The starting design is an 83-residue minibinder with three helices, modelled against subunit IIA of a PTS lactose/cellobiose transporter from Lactobacillales. Its second helix lies along the target's helices and supplies most of the interface, with the other helices and the loops adding contacts alongside. All structures and outcomes here are computed predictions, not laboratory measurements.

Target sequence: MGEKVNEEQEKLNRDDLNEISMQVILHAGNAREQLLNILDKLADPVFDQATIEADFNKAKKELNEAHSKQTAMIQKEAEGEFIPYSVLFVHSQDTLMTIQSELLMTEKMIKIVRSLRNG

Starting binder sequence: SIVAIAFAITDQIVAKGANKASSKRLADNTLSEKTKEIWLKKIEKQAKRWRQWIQKVVLLLKQNGFSDDDILEFLKSQDDLVN

Predicted structure:
Amino acid sequence: MGEKVNEEQEKLNRDDLNEISMQVILHAGNAREQLLNILDKLADPVFDQATIEADFNKAKKELNEAHSKQTAMIQKEAEGEFIPYSVLFVHSQDTLMTIQSELLMTEKMIKIVRSLRNG
Amino acid sequence: SIVAIAFAITDQIVAKGANKASSKRLADNTLSEKTKEIWLKKIEKQAKRWRQWIQKVVLLLKQNGFSDDDILEFLKSQDDLVN
């Protein structure tokens, strides 16, 4: 029974990877939407720190969800499971890296704008 | 104006990234035509959001007194991501 369960966990197919890739893209898109909201608020003459921090936390949460999906696949591969090639999975990984960069840049923009307005 | 130039550059960067992603996906013969269509729409939507994010950063840099060179350097960093 336990051996059979392990064998089934080692049989990941492309439909599974495509579903995971869809989930990564969904979370990445939700994170990006929050980053857009933050940039709009940074452009506002009134600096609303509490709302900006709330939006940033939402973006981080979405990014963490996307990373969780990716980490699960890395763990399966490290455990010896064959991970088939999926162009959609590669695209989702590229997208996740881009959103991570956007999140870091947006965080820097928050700090810069706060510093320039508060002195 | 630097903003008009930056937006034109942004369009080129985002189009390159979207074309690269679309070309990779269309070459995958394990995907049905329906699945390819769904993913093409997702790629387009993400490209649109990415364009908007870059444009808003450019406008913020301009609004906060950053130089034209700072704006171009930011765009170069985004272009480097699509290699």
């Amino acid at each position: 029974m336990g051996e059979k369960v392990n064998e089934e966990q080692e049989k990941l197919n492309r439909d599974d990877l495509n579903e995971i890739s869809m989930q990564v893209i969904l979370h990445a898109g939700n994170a990006r939407e929050q980053l857009l909201n933050i940039l709009d608020k940074l452009a506002d003459p009134v600096f609303d720190q509490a709302t900006i921090e709330a939006d940033f936390n939402k973006a981080k949460k979405e990014l963490n969800e996307a990373h969780s999906k990716q980490t699960a696949m890395i763990q399966k591969e490290a455990e010896g499971e064959f991970i088939p090639y999926s162009v959609l999975f590669v695209h989702s990984q590229d997208t996740l890296m881009t959103i991570q960069s956007e999140l870091l840049m947006t965080e820097k923009m928050i700090k810069i704008v706060r510093s320039l307005r508060n002195g | 104006s630097i903003v008009a130039i930056a937006f034109a550059i942004t369009d080129q960067i985002v189009a390159k990234g979207a074309n690269k992603a679309s070309s990779k996906r269309l070459a995958d013969n394990t995907l049905s035509e329906k699945t390819k269509e769904i993913w093409l729409k997702k790629i387009e939507k993400q490209a649109k959001r990415w364009r908007q994010w870059i444009q808003k950063v450019v406008l913020l840099l301009k609004q906060n007194g950053f130089s034209d060179d700072d704006i171009l350097e930011f765009l170069k960093s985004q272009d480097d991501l699509v290699n």

## Candidate 1: F66E

Does the F66E variant outperform the starting design?

Result: No, it is predicted to underperform. The binder's Phe66, in the loop after helix 2, rests against target Ile112. Glutamate offers that greasy side chain a charge instead of a ring, probably a poor match, and the variant cannot be placed reliably.

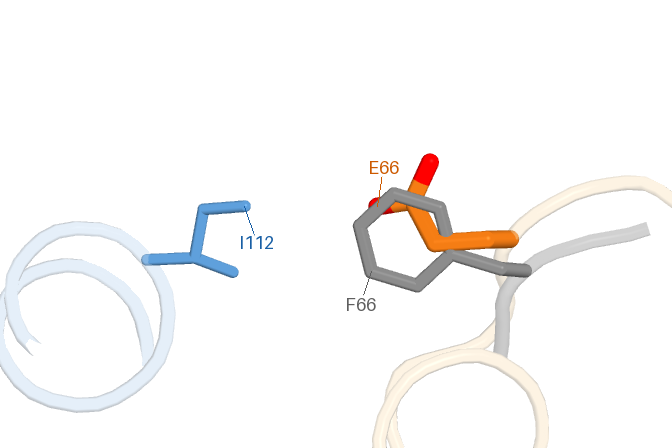
F66E beside target Ile112, with the old side chain gray, the new one orange and target residues blue. Throughout, dashed lines are the polar contacts of just the one model drawn; a bond that most other predictions lack is treated as absent in the text.

## Candidate 2: K56A

Does K56A reduce binding?

Result: Yes, predicted binding drops sharply. Lys56 on binder helix 2 lies against target Leu36 and Leu39 and forms a salt bridge with Asp40. No dependable pose emerges with alanine, which is uncharged and probably too short to do either job.

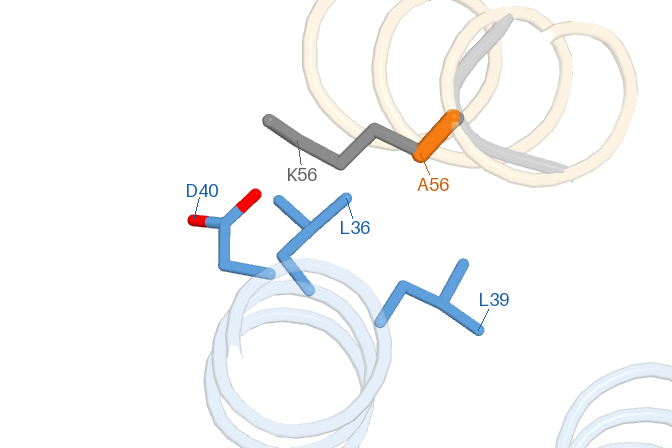
K56A overlaid on the earlier pose, with target Leu36, Leu39 and Asp40.

## Candidate 3: R49V and L81H

What is the expected outcome of R49V with L81H?

Result: Probably much weaker binding. Arg49 on binder helix 2 hydrogen-bonds to the backbone of target Gly29 and leans on Arg32, while Leu81 on binder helix 3 grazes target Ser101. Valine's side chain cannot make that bond, but the new pose is uncertain and either replacement could be responsible.

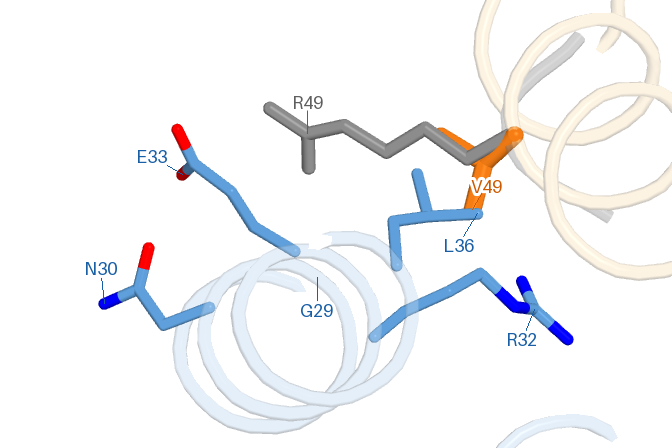
R49V overlaid on the earlier pose, near target Gly29, Arg32 and Glu33.

## Candidate 4: L81S

Does L81S outperform the starting design?

Result: No, it is predicted to fall far behind. Binder Leu81 only brushes target Ser101, so its contacts do not explain a loss this large. With small, polar serine in its place, the binding arrangement is unresolved.

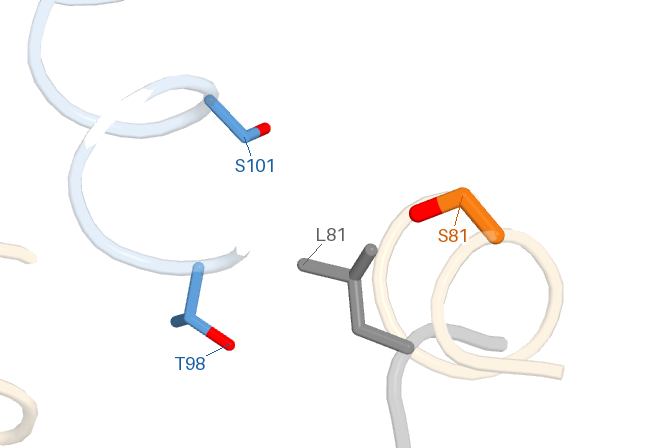
L81S overlaid on the earlier pose, with target Thr98 and Ser101.

## Candidate 5: F66W

Does F66W reduce binding?

Result: Yes, modelled binding falls steeply. Tryptophan keeps an aromatic ring where binder Phe66 meets target Ile112, yet gives no trustworthy pose. The larger ring system may not fit this loop.

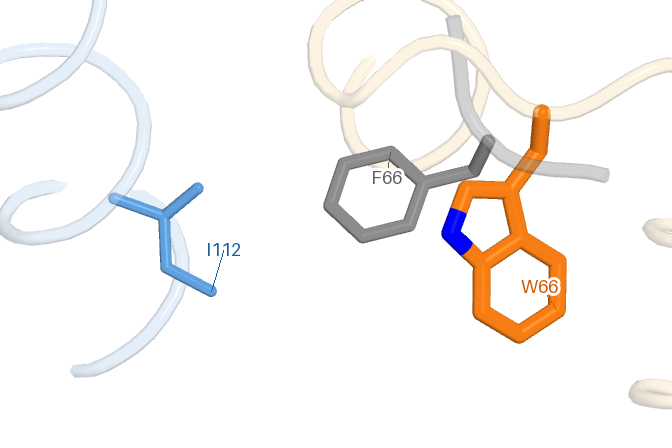
F66W overlaid on the earlier pose, beside target Ile112.

## Candidate 6: R49Q

What is the expected outcome of R49Q?

Result: Probably much stronger binding. Binder Gln49 keeps the hydrogen bond to target Gly29's backbone and the contact with Arg32. It also removes a positive charge beside that arginine, which may ease repulsion. Elsewhere, binder Arg25 gains a hydrogen bond to target His91, and binder Gln46 gains bonds to target His91 and Thr95. This becomes the best design so far.

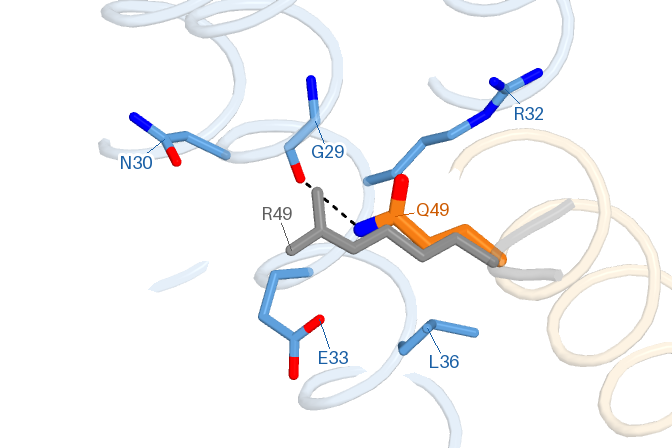
R49Q near target Gly29, Arg32 and Glu33.

## Candidate 7: Q52K

Does Q52K outperform the best design so far?

Result: No, they are predicted to perform alike. Either side chain at this helix 2 position touches target Leu36. Binder Gln49 gains a hydrogen bond to target Glu33, while binder Arg25 loses its bond to target His91. The binder keeps Gln52.

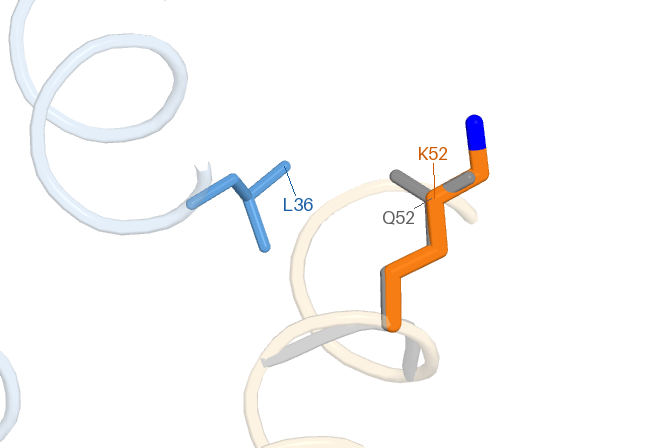
Q52K beside target Leu36.

## Candidate 8: W53E and L60Y

Do W53E and L60Y together reduce binding?

Result: Yes, the predicted loss is large. On binder helix 2, Trp53 nestles against target Leu39, Glu102 and Met105 and hydrogen-bonds to Thr106. Binder Leu60 sits among target Leu39, Leu42, Ala43 and Met109. Glutamate may repel target Glu102 and tyrosine may crowd its neighbours, but there is no reliable pose and the effects cannot be separated.

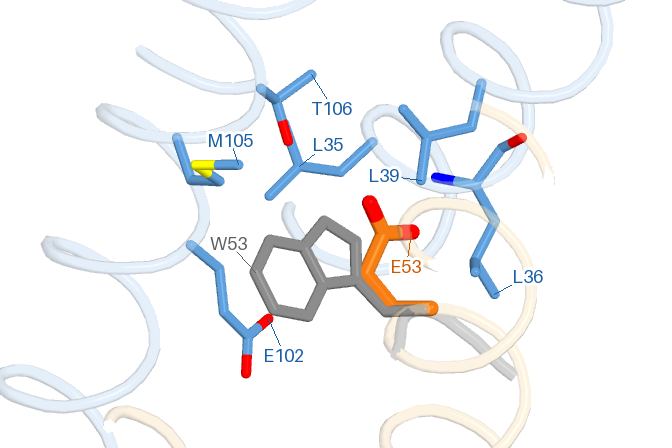
W53E overlaid on the earlier pose, near target Leu39, Glu102, Met105 and Thr106.

## Candidate 9: F66D

What is the expected outcome of F66D?

Result: Probably greatly diminished binding. Unlike phenylalanine against target Ile112, aspartate makes no lasting target contact, and binder Lys56 loses its packing against target Asp40. As with glutamate, a charge seems ill suited to this hydrophobic spot.

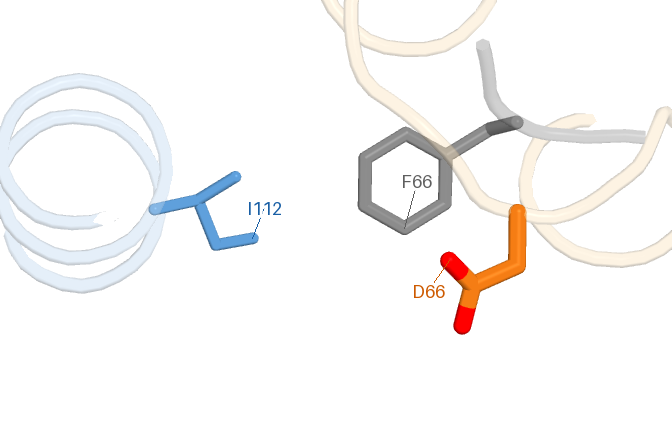
F66D with target Ile112.

## Candidate 10: W53L and L60W

Does W53L with L60W outperform the best design so far?

Result: No, it is predicted to underperform by a wide margin. The swap removes the binder ring that hydrogen-bonds to target Thr106 and adds bulk where leucine met target Leu42 and Ala43. The pose is uncertain and neither replacement is isolated, but shape appears to matter as well as hydrophobicity.

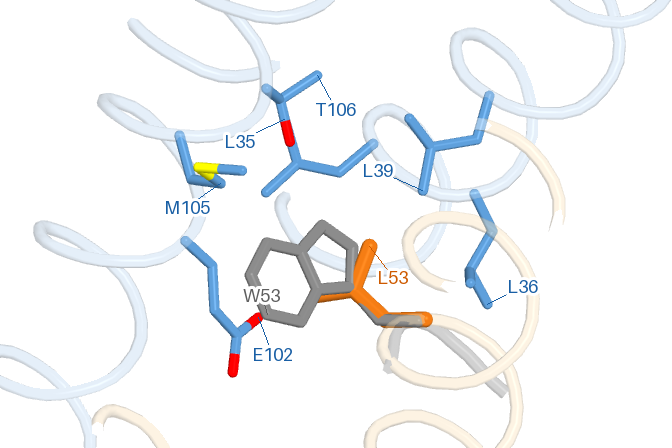
W53L overlaid on the earlier pose, near target Leu39, Met105 and Thr106.

## Candidate 11: W39F

Does W39F reduce binding?

Result: No, predicted binding holds. Trp39 on binder helix 2 spans target Ser21, Met22, Ile25, Leu88 and His91. Phenylalanine reaches only Leu88 and His91, suggesting that a smaller ring is enough. With no clear gain, tryptophan stays.

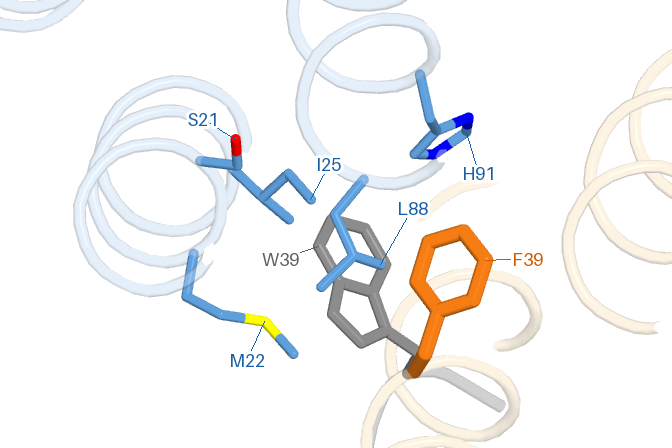
W39F with target Ser21, Met22, Ile25, Leu88 and His91.

## Candidate 12: Q46E and L81M

What is the expected outcome of Q46E with L81M?

Result: Probably improved binding. Glu46 on binder helix 2 keeps glutamine's hydrogen bonds to target His91 and Thr95, and its backbone bonds to target Arg32, whose positive charge may suit a nearby acid. Binder Met81 settles against target Thr98 and Ser101, which leucine only skimmed. Binder Lys24 also gains a salt bridge to target Asp94, while binder Arg25 loses its contacts. Either replacement could drive the gain, and both carry forward.

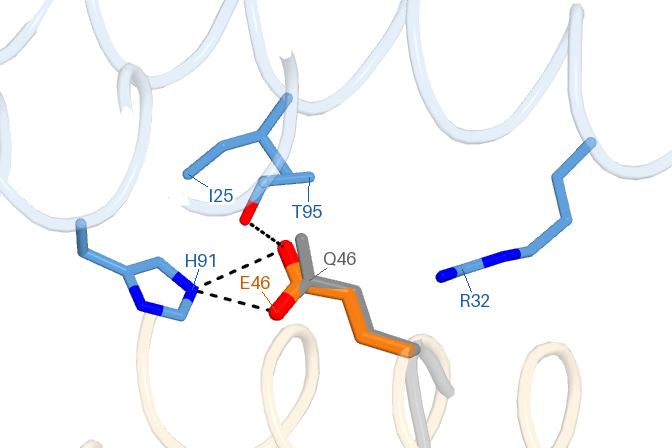
Q46E with target Ile25, Arg32, His91 and Thr95.

## Candidate 13: E46F

Does E46F outperform the best design so far?

Result: No, its computed binding is far weaker. Binder Phe46 keeps the backbone bond and presses against target Arg32, Thr95 and Ile99, but the hydrogen bonds to His91 and Thr95 vanish. Packing apparently cannot replace those polar interactions.

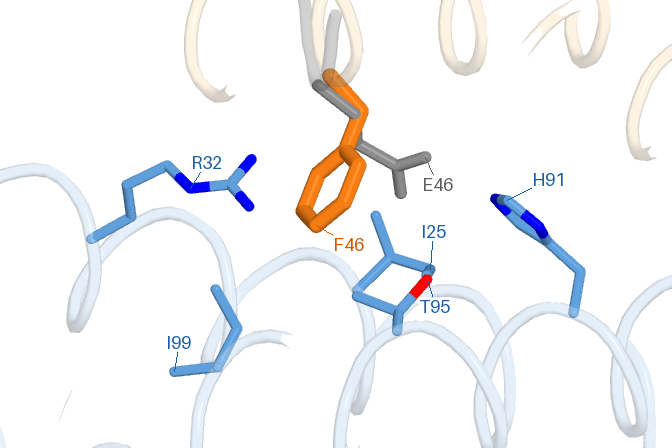
E46F near target Arg32, His91, Thr95 and Ile99.

## Candidate 14: R25I

Does R25I reduce binding?

Result: No, it increases predicted binding. By now Arg25 on binder helix 1 has no stable target partner. Isoleucine tucks against target Val87 and Leu88, a hydrophobic patch that plausibly suits its branched side chain. Binder Leu31 and Trp39 also pick up contacts, although the salt bridge from binder Lys24 to target Asp94 is lost. R25I carries forward.

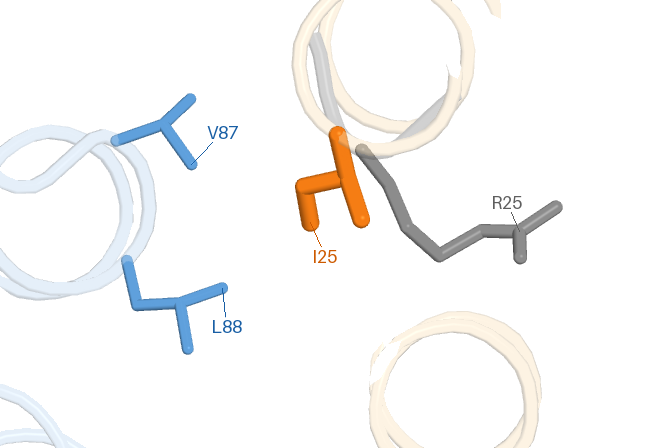
R25I beside target Val87 and Leu88.

## Candidate 15: K24M and N64L

What is the expected outcome of K24M with N64L?

Result: Probably unchanged binding. Met24 on binder helix 1 rests on target Val87, which lysine hardly reached, and position 64 on binder helix 2 shifts from target Leu116 to Val113. Binder Leu60 and Phe66 lose touch with target Leu39 and Ile112 respectively, perhaps offsetting any gain. Neither replacement is kept.

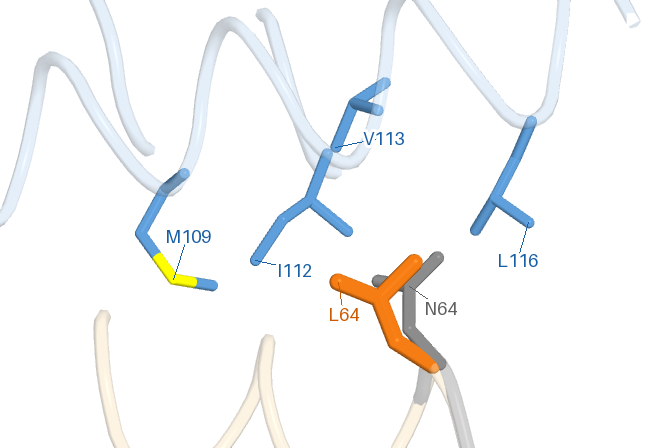
N64L with target Met109, Ile112, Val113 and Leu116.

## Candidate 16: L31E

Does L31E outperform the best design so far?

Result: No, their predicted binding is similar. In the binder loop after helix 1, glutamate preserves leucine's contact with target Leu88 and adds a hydrogen bond to Asn18. That bond may only repay the cost of drawing a charge away from water. Leucine stays.

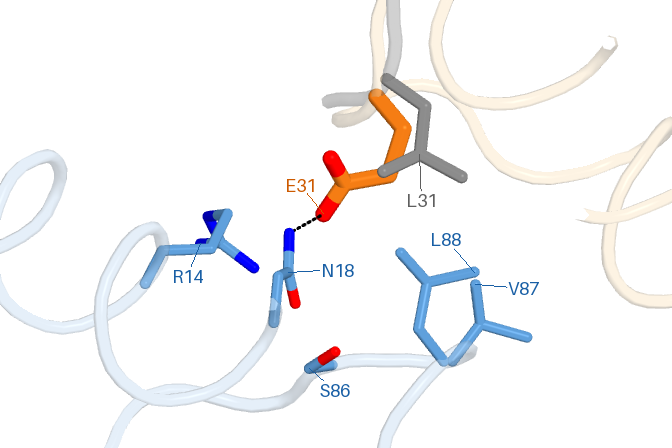
L31E near target Arg14, Asn18 and Leu88.

## The design and its interface

The best design overall is candidate 14, which carries R25I, Q46E, R49Q and L81M. It is predicted to bind far better than the start, with a confidently modelled interface.

Final binder sequence: SIVAIAFAITDQIVAKGANKASSKILADNTLSEKTKEIWLKKIEKEAKQWRQWIQKVVLLLKQNGFSDDDILEFLKSQDDMVN

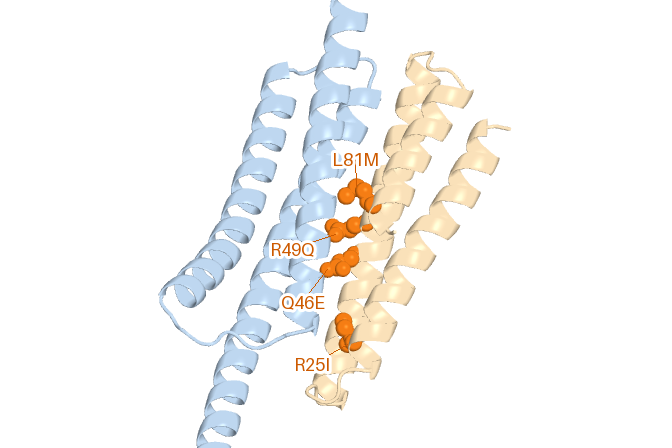
The final complex, with the target pale blue, the binder pale orange and side chains that differ from the start as orange spheres.

The predictions favor an interface carried by binder helix 2. Along its hydrophobic stretch, they favor Trp53 and Leu60 against target Leu39, Met105 and Met109, though these binder positions were only changed together. Binder Lys56 appears to need its reach and charge to cross target Leu36 and Leu39 and meet Asp40.

The middle of the helix does best with polar side chains: Gln49, a neutral donor to target Gly29's backbone beside Arg32, and a hydrogen-bonding residue at 46 facing target His91. Around it, the predictions favor moderately sized hydrophobic residues on the binder: Ile25 against target Val87 and Leu88, Phe66 against target Ile112, and Met81, tested only alongside Glu46, against target Thr98 and Ser101.

Binder positions 24, 31, 39, 52 and 64 tolerate the replacements tried without a predicted gain. The changes to avoid, by these predictions, are an acid or tryptophan at 66, alanine at 56, phenylalanine at 46, serine at 81, R49V with L81H, and either paired replacement of Trp53 and Leu60.